Reading the interface of a minibinder against a STAS-like domain

The surface this binder covers is mostly helical, with hydrophobic side chains, several lysines, and an adjoining strand and loop. It belongs to the target, a STAS-like domain-containing protein from Methylovulum psychrotolerans.

Target sequence: MNDTNSEFFYAGGSDLASRVSARDLRGQVEQAVMQGKRAVIELSNVISMSESYADELFAVLVAHYGLEWFANNIQLRHQSPHAPHVLLSIATAIRRRLENQDSHEVKATIDGLIAAKKYANAHPVHPQ

Starting minibinder, 86 residues: SEEEELEEVRKEIEELDEKLYELLEKYRNLKSPRAKADLLTLAVLYAIVKMAEDDPEQARQYIKFFKEQYEKIKKELEEEAEKEAQ

Modelled complex:
């Protein structure tokens, strides 16, 4: 994927709470990634994000495509003092969806993360 | 320089990856739902930090946040492990 091929998305306000708005934005993000673009979600003006909004926009993406897909195709930009609070809301929403899976699926996810790291350690490559 | 700053941030992110991996290995067999949620939370937070690896200023902010959450979660995992050992 070409790193110069990114599309920017802006959430429409400082206090994000609408599932409808989150769902609409998620659809646009999904479309961009299917076109081979990296989706950059600009959140620097966001002060607060409800659990419902974080779930509908971010947690649904992770549940549908997986955490590795999320890390590779999505970028979150939040360069303000509110970033820790907003990032925690996002992580909490994602964790809650993963946590609600069957216990077997949760363990498989954890085991998969460990296996991926063991593979990377056995097959080191220069990251540049 | 920009290149040195970027390399420094990426090195710090690799250290967080190693810290995450150590906790995953150590606690992968805990049965507690809390322990499993804690491990997943750190994995999600690491993914968010990794996303910022090309932006040193943003990455430093996310790294600091990750380290704070890591210490809290490590303590919780130790408590859960002690409970299961009894």

The structures and binding effects described here may be plausible, but all are computed and none is measured. Each round makes substitutions in the parent sequence, the best binder so far, and is judged against it.

Round 1 makes K36H and A47N. Binder Lys36 rests on target Val106 and Ile110, while Ala47 grazes target Ala71. Which way, if any, does binding move?

Result: Predicted binding improves greatly, and both substitutions are kept. His36 retains the same partners, Asn47 settles against Ala71, and binder Thr41 and Val44 gain contacts. A closer fit along the binder's second helix may be responsible.

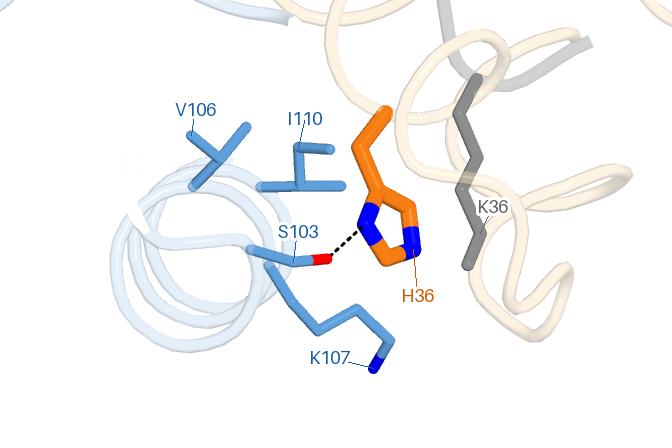
K36H, with the old side chain gray, the new one orange, and target residues including Val106 and Ile110 blue. The close-ups each come from a single predicted structure, whose polar contacts are dashed; some don't hold up in repeat predictions, and the text doesn't count them.

Round 2 makes L40M and N47V. Binder Leu40 lies against target Leu98, Val106 and Thr109, and Asn47 against target Ala71. Is this likely to hurt the interaction?

Result: Yes, it is predicted to hurt badly. Met40 trades Val106 for target Arg95, and Val47 hardly reaches Ala71. Either could loosen the second helix's fit.

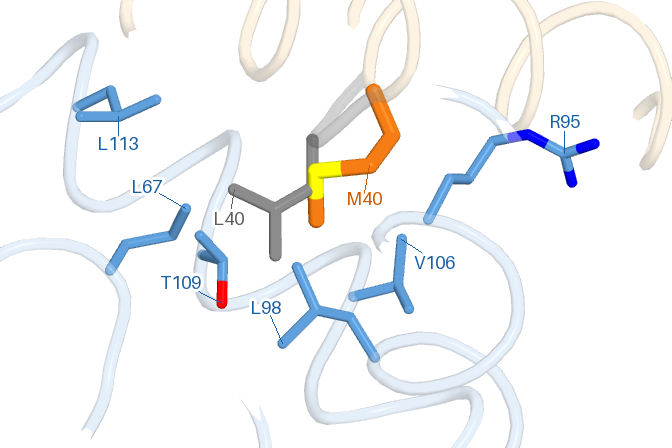
L40M among target Arg95, Leu98, Val106 and Thr109.

Round 3 makes A37I and F65L. Binder Ala37 meets target Arg95, Leu98 and Glu99, and Phe65, on the third helix, meets target Leu87 and Leu88. Would you call this binder stronger or weaker?

Result: Much weaker, as modelled. Ile37 loses Leu98 and Leu65 loses Leu87, suggesting too much bulk at one site, too little at the other, or both.

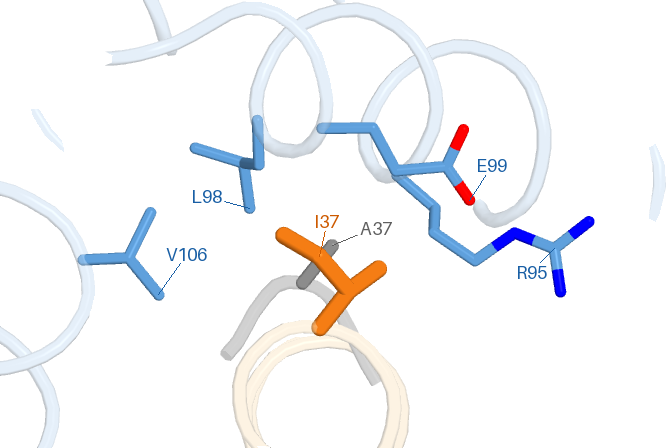
A37I beside target Arg95, Leu98 and Glu99.

Round 4 makes E18W and Y21E in the first helix. Binder Glu18 forms a salt bridge with target Lys117, and Tyr21 covers target Leu113, Ile114 and Lys117. How does binding respond?

Result: Computed binding deteriorates sharply. Trp18 finds no lasting partner. Glu21 keeps Lys117 and hydrogen-bonds to target Asn121, which probably cannot repay the lost salt bridge and hydrophobic cover.

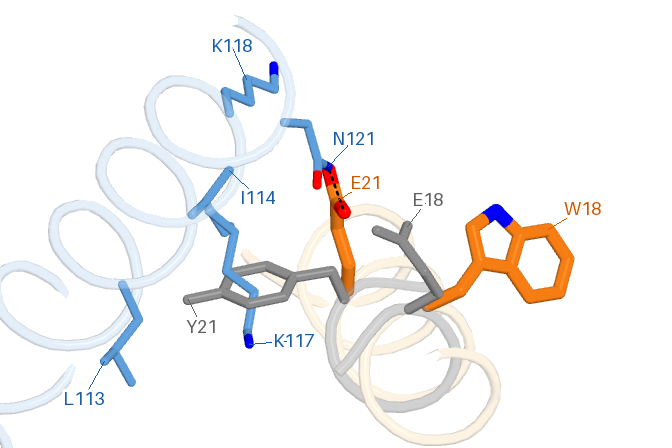
E18W and Y21E with target Leu113, Ile114, Lys117 and Asn121.

Round 5 makes Y21F and Q61V. Binder Tyr21 touches target Leu113, Ile114 and Lys117, while Gln61, on the third helix, hydrogen-bonds to the backbone of target Ser80. Should the interaction suffer?

Result: No, the pair is predicted to help, and joins the parent sequence. Phe21 lies across target Ile114, Lys117 and Lys118, and Val61 meets target Pro84. Nonpolar groups plausibly suit the lysine stems and proline ring, though neither substitution is tested alone.

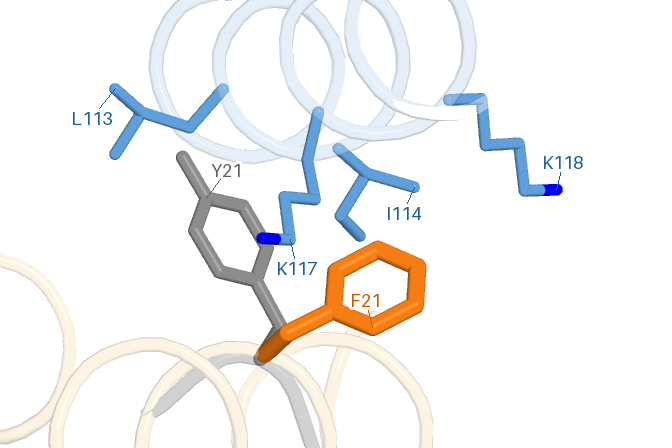
Y21F with target Ile114, Lys117 and Lys118.

Round 6 makes R28N and N47Q. Binder loop residue Arg28 pairs with target Asp111 and touches Ile114, while binder Asn47 meets target Ala71. Is the binder now stronger or weaker?

Result: Far weaker, by prediction. Asn28 loses the salt bridge but makes a backbone hydrogen bond with target Lys107. Gln47 still touches Ala71, though its extra length may fit poorly.

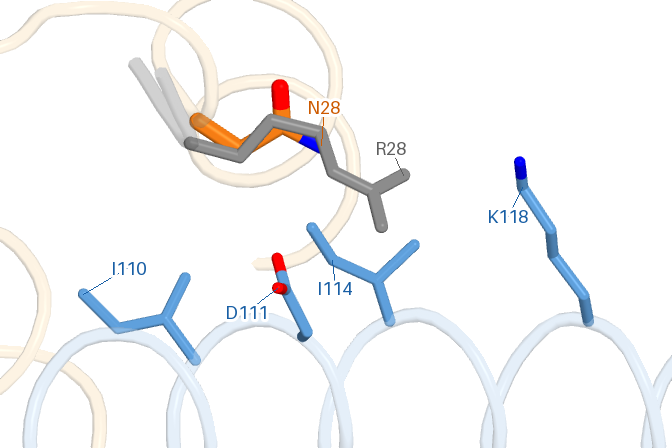
R28N near target Asp111, Ile114 and Lys118.

Round 7 makes L39E and F65Y. Binder Leu39 rests on target Ile110, and Phe65 on target Pro84, Leu87 and Leu88. In which direction does binding go?

Result: Predicted binding falls steeply. Glu39 stays against Ile110, and Tyr65 keeps only Leu88. Both put polar groups near hydrophobic surface, where shedding water is probably costly.

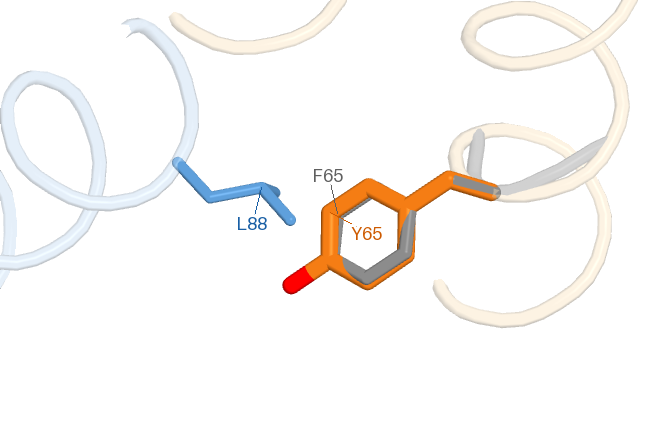
F65Y beside target Leu88, with the old binder overlaid on the new pose.

Round 8 makes E25T and D38V. Binder Glu25 and Asp38 form salt bridges with target Lys118 and Arg95, respectively. Is the change likely to do harm?

Result: No, the modelled interaction stays about the same, and the parent sequence stands. Thr25 only brushes target Ile114, while Val38 leans on Arg95. The bridges may be worth little, or new contacts may offset them.

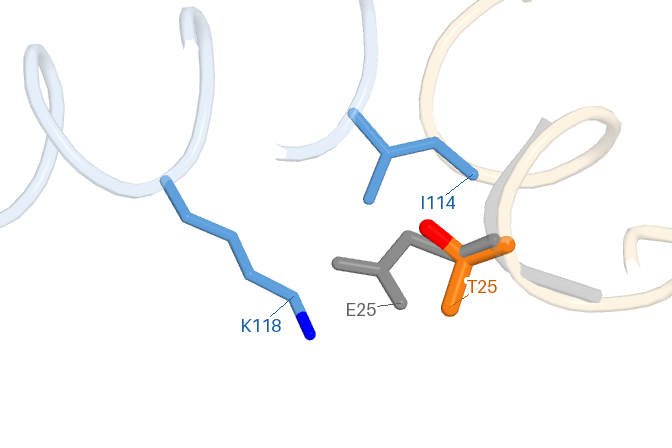
E25T near target Ile114 and Lys118.

Round 9 makes D38L and Q58E. Binder Asp38 pairs with target Arg95, while Gln58 touches target Gln79 and hydrogen-bonds to the backbone of His78. Would you expect a stronger or weaker binder?

Result: Stronger, in the prediction, and both substitutions carry forward. Leu38 lies along Arg95. Glu58 keeps the hydrogen bond and, with binder Asp55, gains a salt bridge to target Arg77. This charge pairing plausibly helps, as may the leucine.

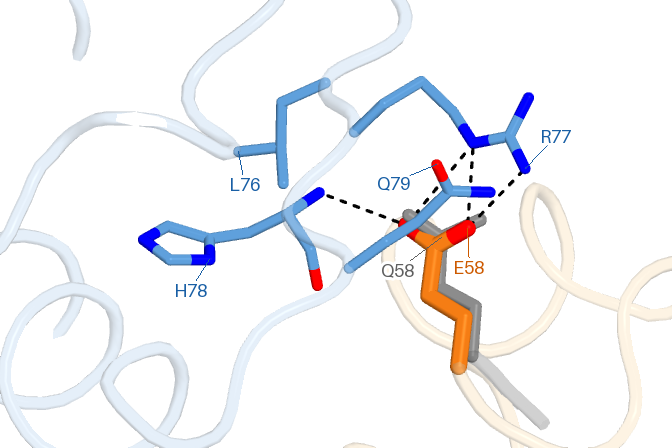
Q58E beside target Arg77, His78 and Gln79.

Round 10 makes H36Y and N47I. Binder His36 contacts target Val106, Lys107 and Ile110, and Asn47 contacts target Ala71. What happens to binding?

Result: Modelled binding deteriorates greatly. Tyr36 loses Ile110, and although Ile47 adds target Leu67, binder Leu38 leaves target Arg95. The larger ring or the branched side chain may shift the helix.

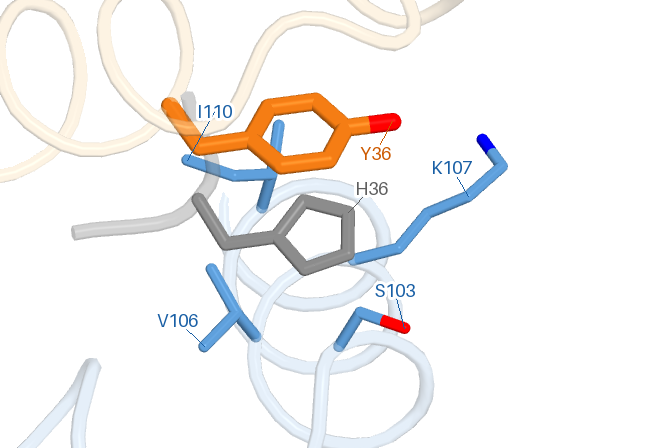
H36Y with target Val106, Lys107 and Ile110.

Round 11 makes M51S and Y62L. Binder Met51 touches target Ala71, Ile74 and Gln75. Binder Tyr62 touches target Leu76 and Leu87 and hydrogen-bonds to the His78 backbone. Will this hurt?

Result: Yes, predicted binding is weaker. Ser51 scarcely reaches the strand, Leu62 keeps only Leu87, and the bridges to target Arg77 disappear. The new side chains are probably too short.

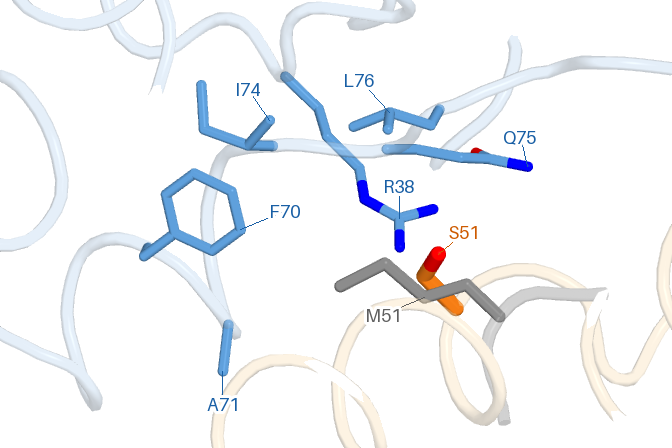
M51S near target Ala71, Ile74 and Gln75.

Round 12 makes M51Q and F65L. Binder Met51 sits against target Ala71, Ile74 and Gln75, and Phe65 against target Pro84, Leu87 and Leu88. Does the binder come out stronger or weaker?

Result: Much weaker, as computed. Gln51 touches Gln75 and hydrogen-bonds to the Ile74 backbone, while Leu65 retains only Leu87. Reduced hydrophobic contact is the likely cost.

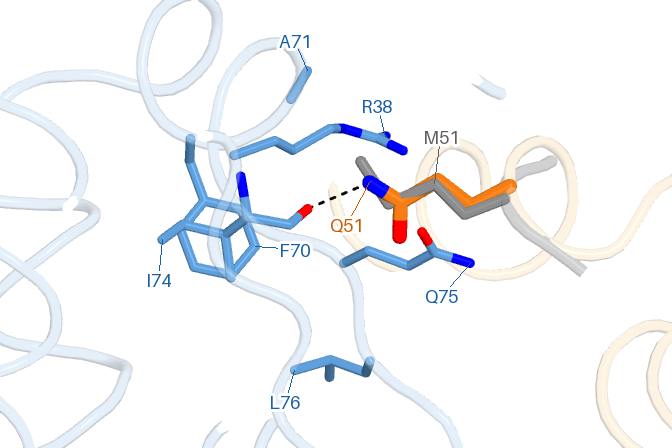
M51Q near target Ala71, Ile74 and Gln75.

Round 13 makes L38P and E58Q. Binder Leu38 leans on target Arg95, and Glu58 pairs with target Arg77. Which way does binding shift, if at all?

Result: Predicted binding drops sharply. Pro38 still touches Arg95 but, lacking a backbone NH, may distort its helix. Neutral Gln58 loses the salt bridge, which could also contribute.

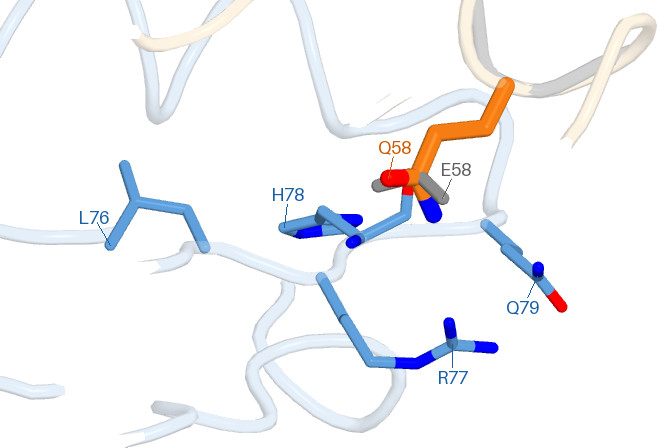
E58Q beside target Arg77, His78 and Gln79.

Round 14 makes R28E and T41V. Binder Arg28 pairs with target Asp111, while Thr41 touches target Ala91 and hydrogen-bonds to the Arg95 backbone. Is the interaction likely to suffer?

Result: No, it is predicted to stay about level, and the parent sequence remains. Glu28 loses the bridge but perhaps relieves repulsion from target Lys118, and Val41 trades its hydrogen bond for contact with target Ile94. Tolerance at binder position 28 hints that N47Q was the trouble in round 6.

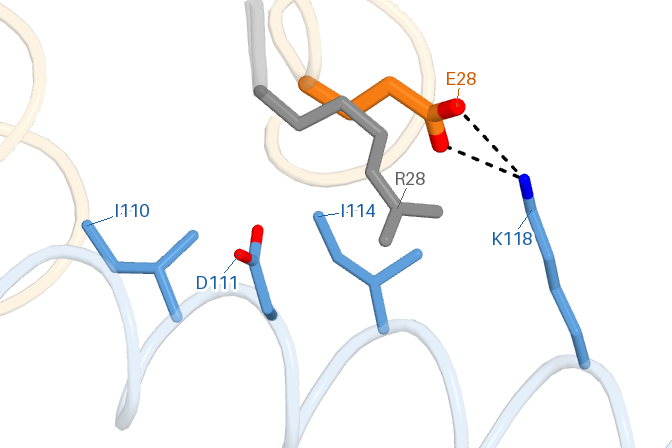
R28E near target Asp111, Ile114 and Lys118.

Round 15 makes F21L and D55E. Binder Phe21 covers target Ile114, Lys117 and Lys118, and loop residue Asp55 bonds with target Arg77 and Gln79. Would you call the variant stronger or weaker?

Result: Neither; predicted binding is comparable, so the parent sequence stays. Leu21 keeps Ile114 and Lys117, apparently enough cover. Glu55 only skims its partners, suggesting those polar bonds are dispensable.

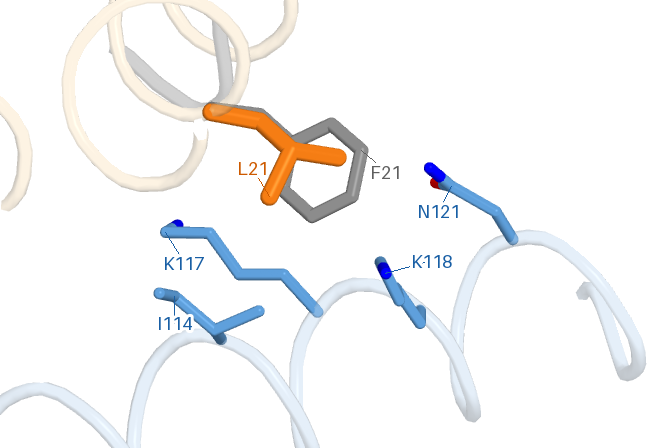
F21L with target Ile114, Lys117 and Lys118.

Round 16 makes N47V and Y62T. Binder Asn47 meets target Ala71, and Tyr62 meets target Leu76, Leu87 and the His78 backbone. How does binding change?

Result: Computed binding deteriorates greatly. Val47 exchanges Ala71 for target Leu67. Thr62 hydrogen-bonds to His78 but loses both leucines, probably leaving that patch poorly filled.

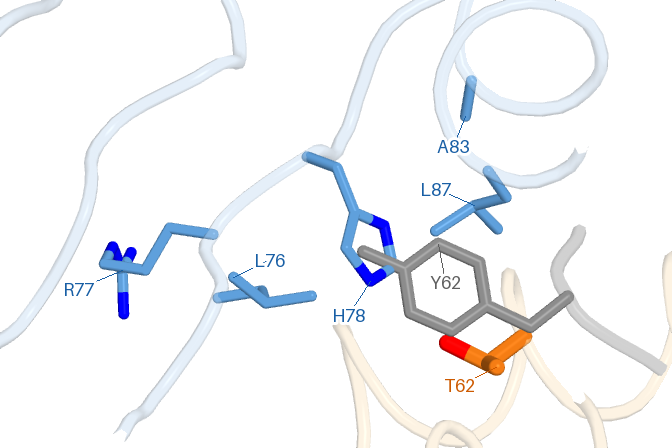
Y62T among target Leu76, His78 and Leu87.

The best design comes from round 9. It carries Y21F, K36H, D38L, A47N, Q58E and Q61V, and is predicted to bind far better than the start.

Final sequence: SEEEELEEVRKEIEELDEKLFELLEKYRNLKSPRAHALLLTLAVLYNIVKMAEDDPEEARVYIKFFKEQYEKIKKELEEEAEKEAQ

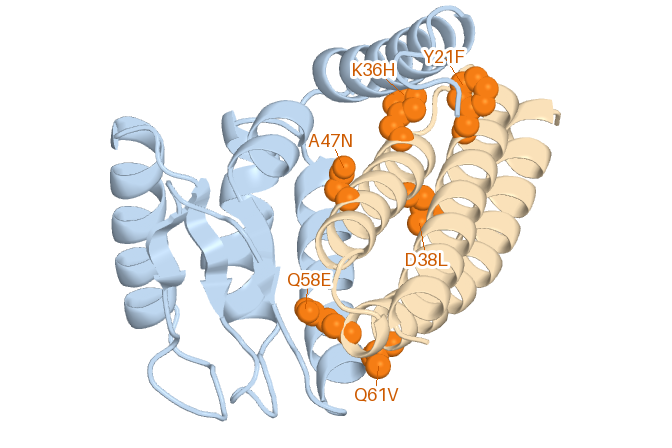
The final complex, with the target pale blue, the binder pale orange, and side chains that differ from the start as orange spheres.

The predictions favor broad hydrophobic contact with a few well-placed polar residues, although paired substitutions make each preference an inference. Along the binder's second helix they favor His36 against target Val106 and Ile110, a small Ala37, leucines at 38 to 40, Asn47 against target Ala71, and a long, nonpolar Met51 at the target strand. On the third helix they favor acidic Glu58 by target Arg77, Val61 on target Pro84, and aromatic Tyr62 and Phe65 over the target's leucines. Binder position 21 appears to need a hydrophobic side chain, while 25, 28, 41 and 55 seem more forgiving.

The predictions argue against acids at binder positions 21 and 39, proline within the second helix, and shorter side chains at 51 and 62. Every variant that replaces binder Asn47 or Phe65 is predicted to bind far worse.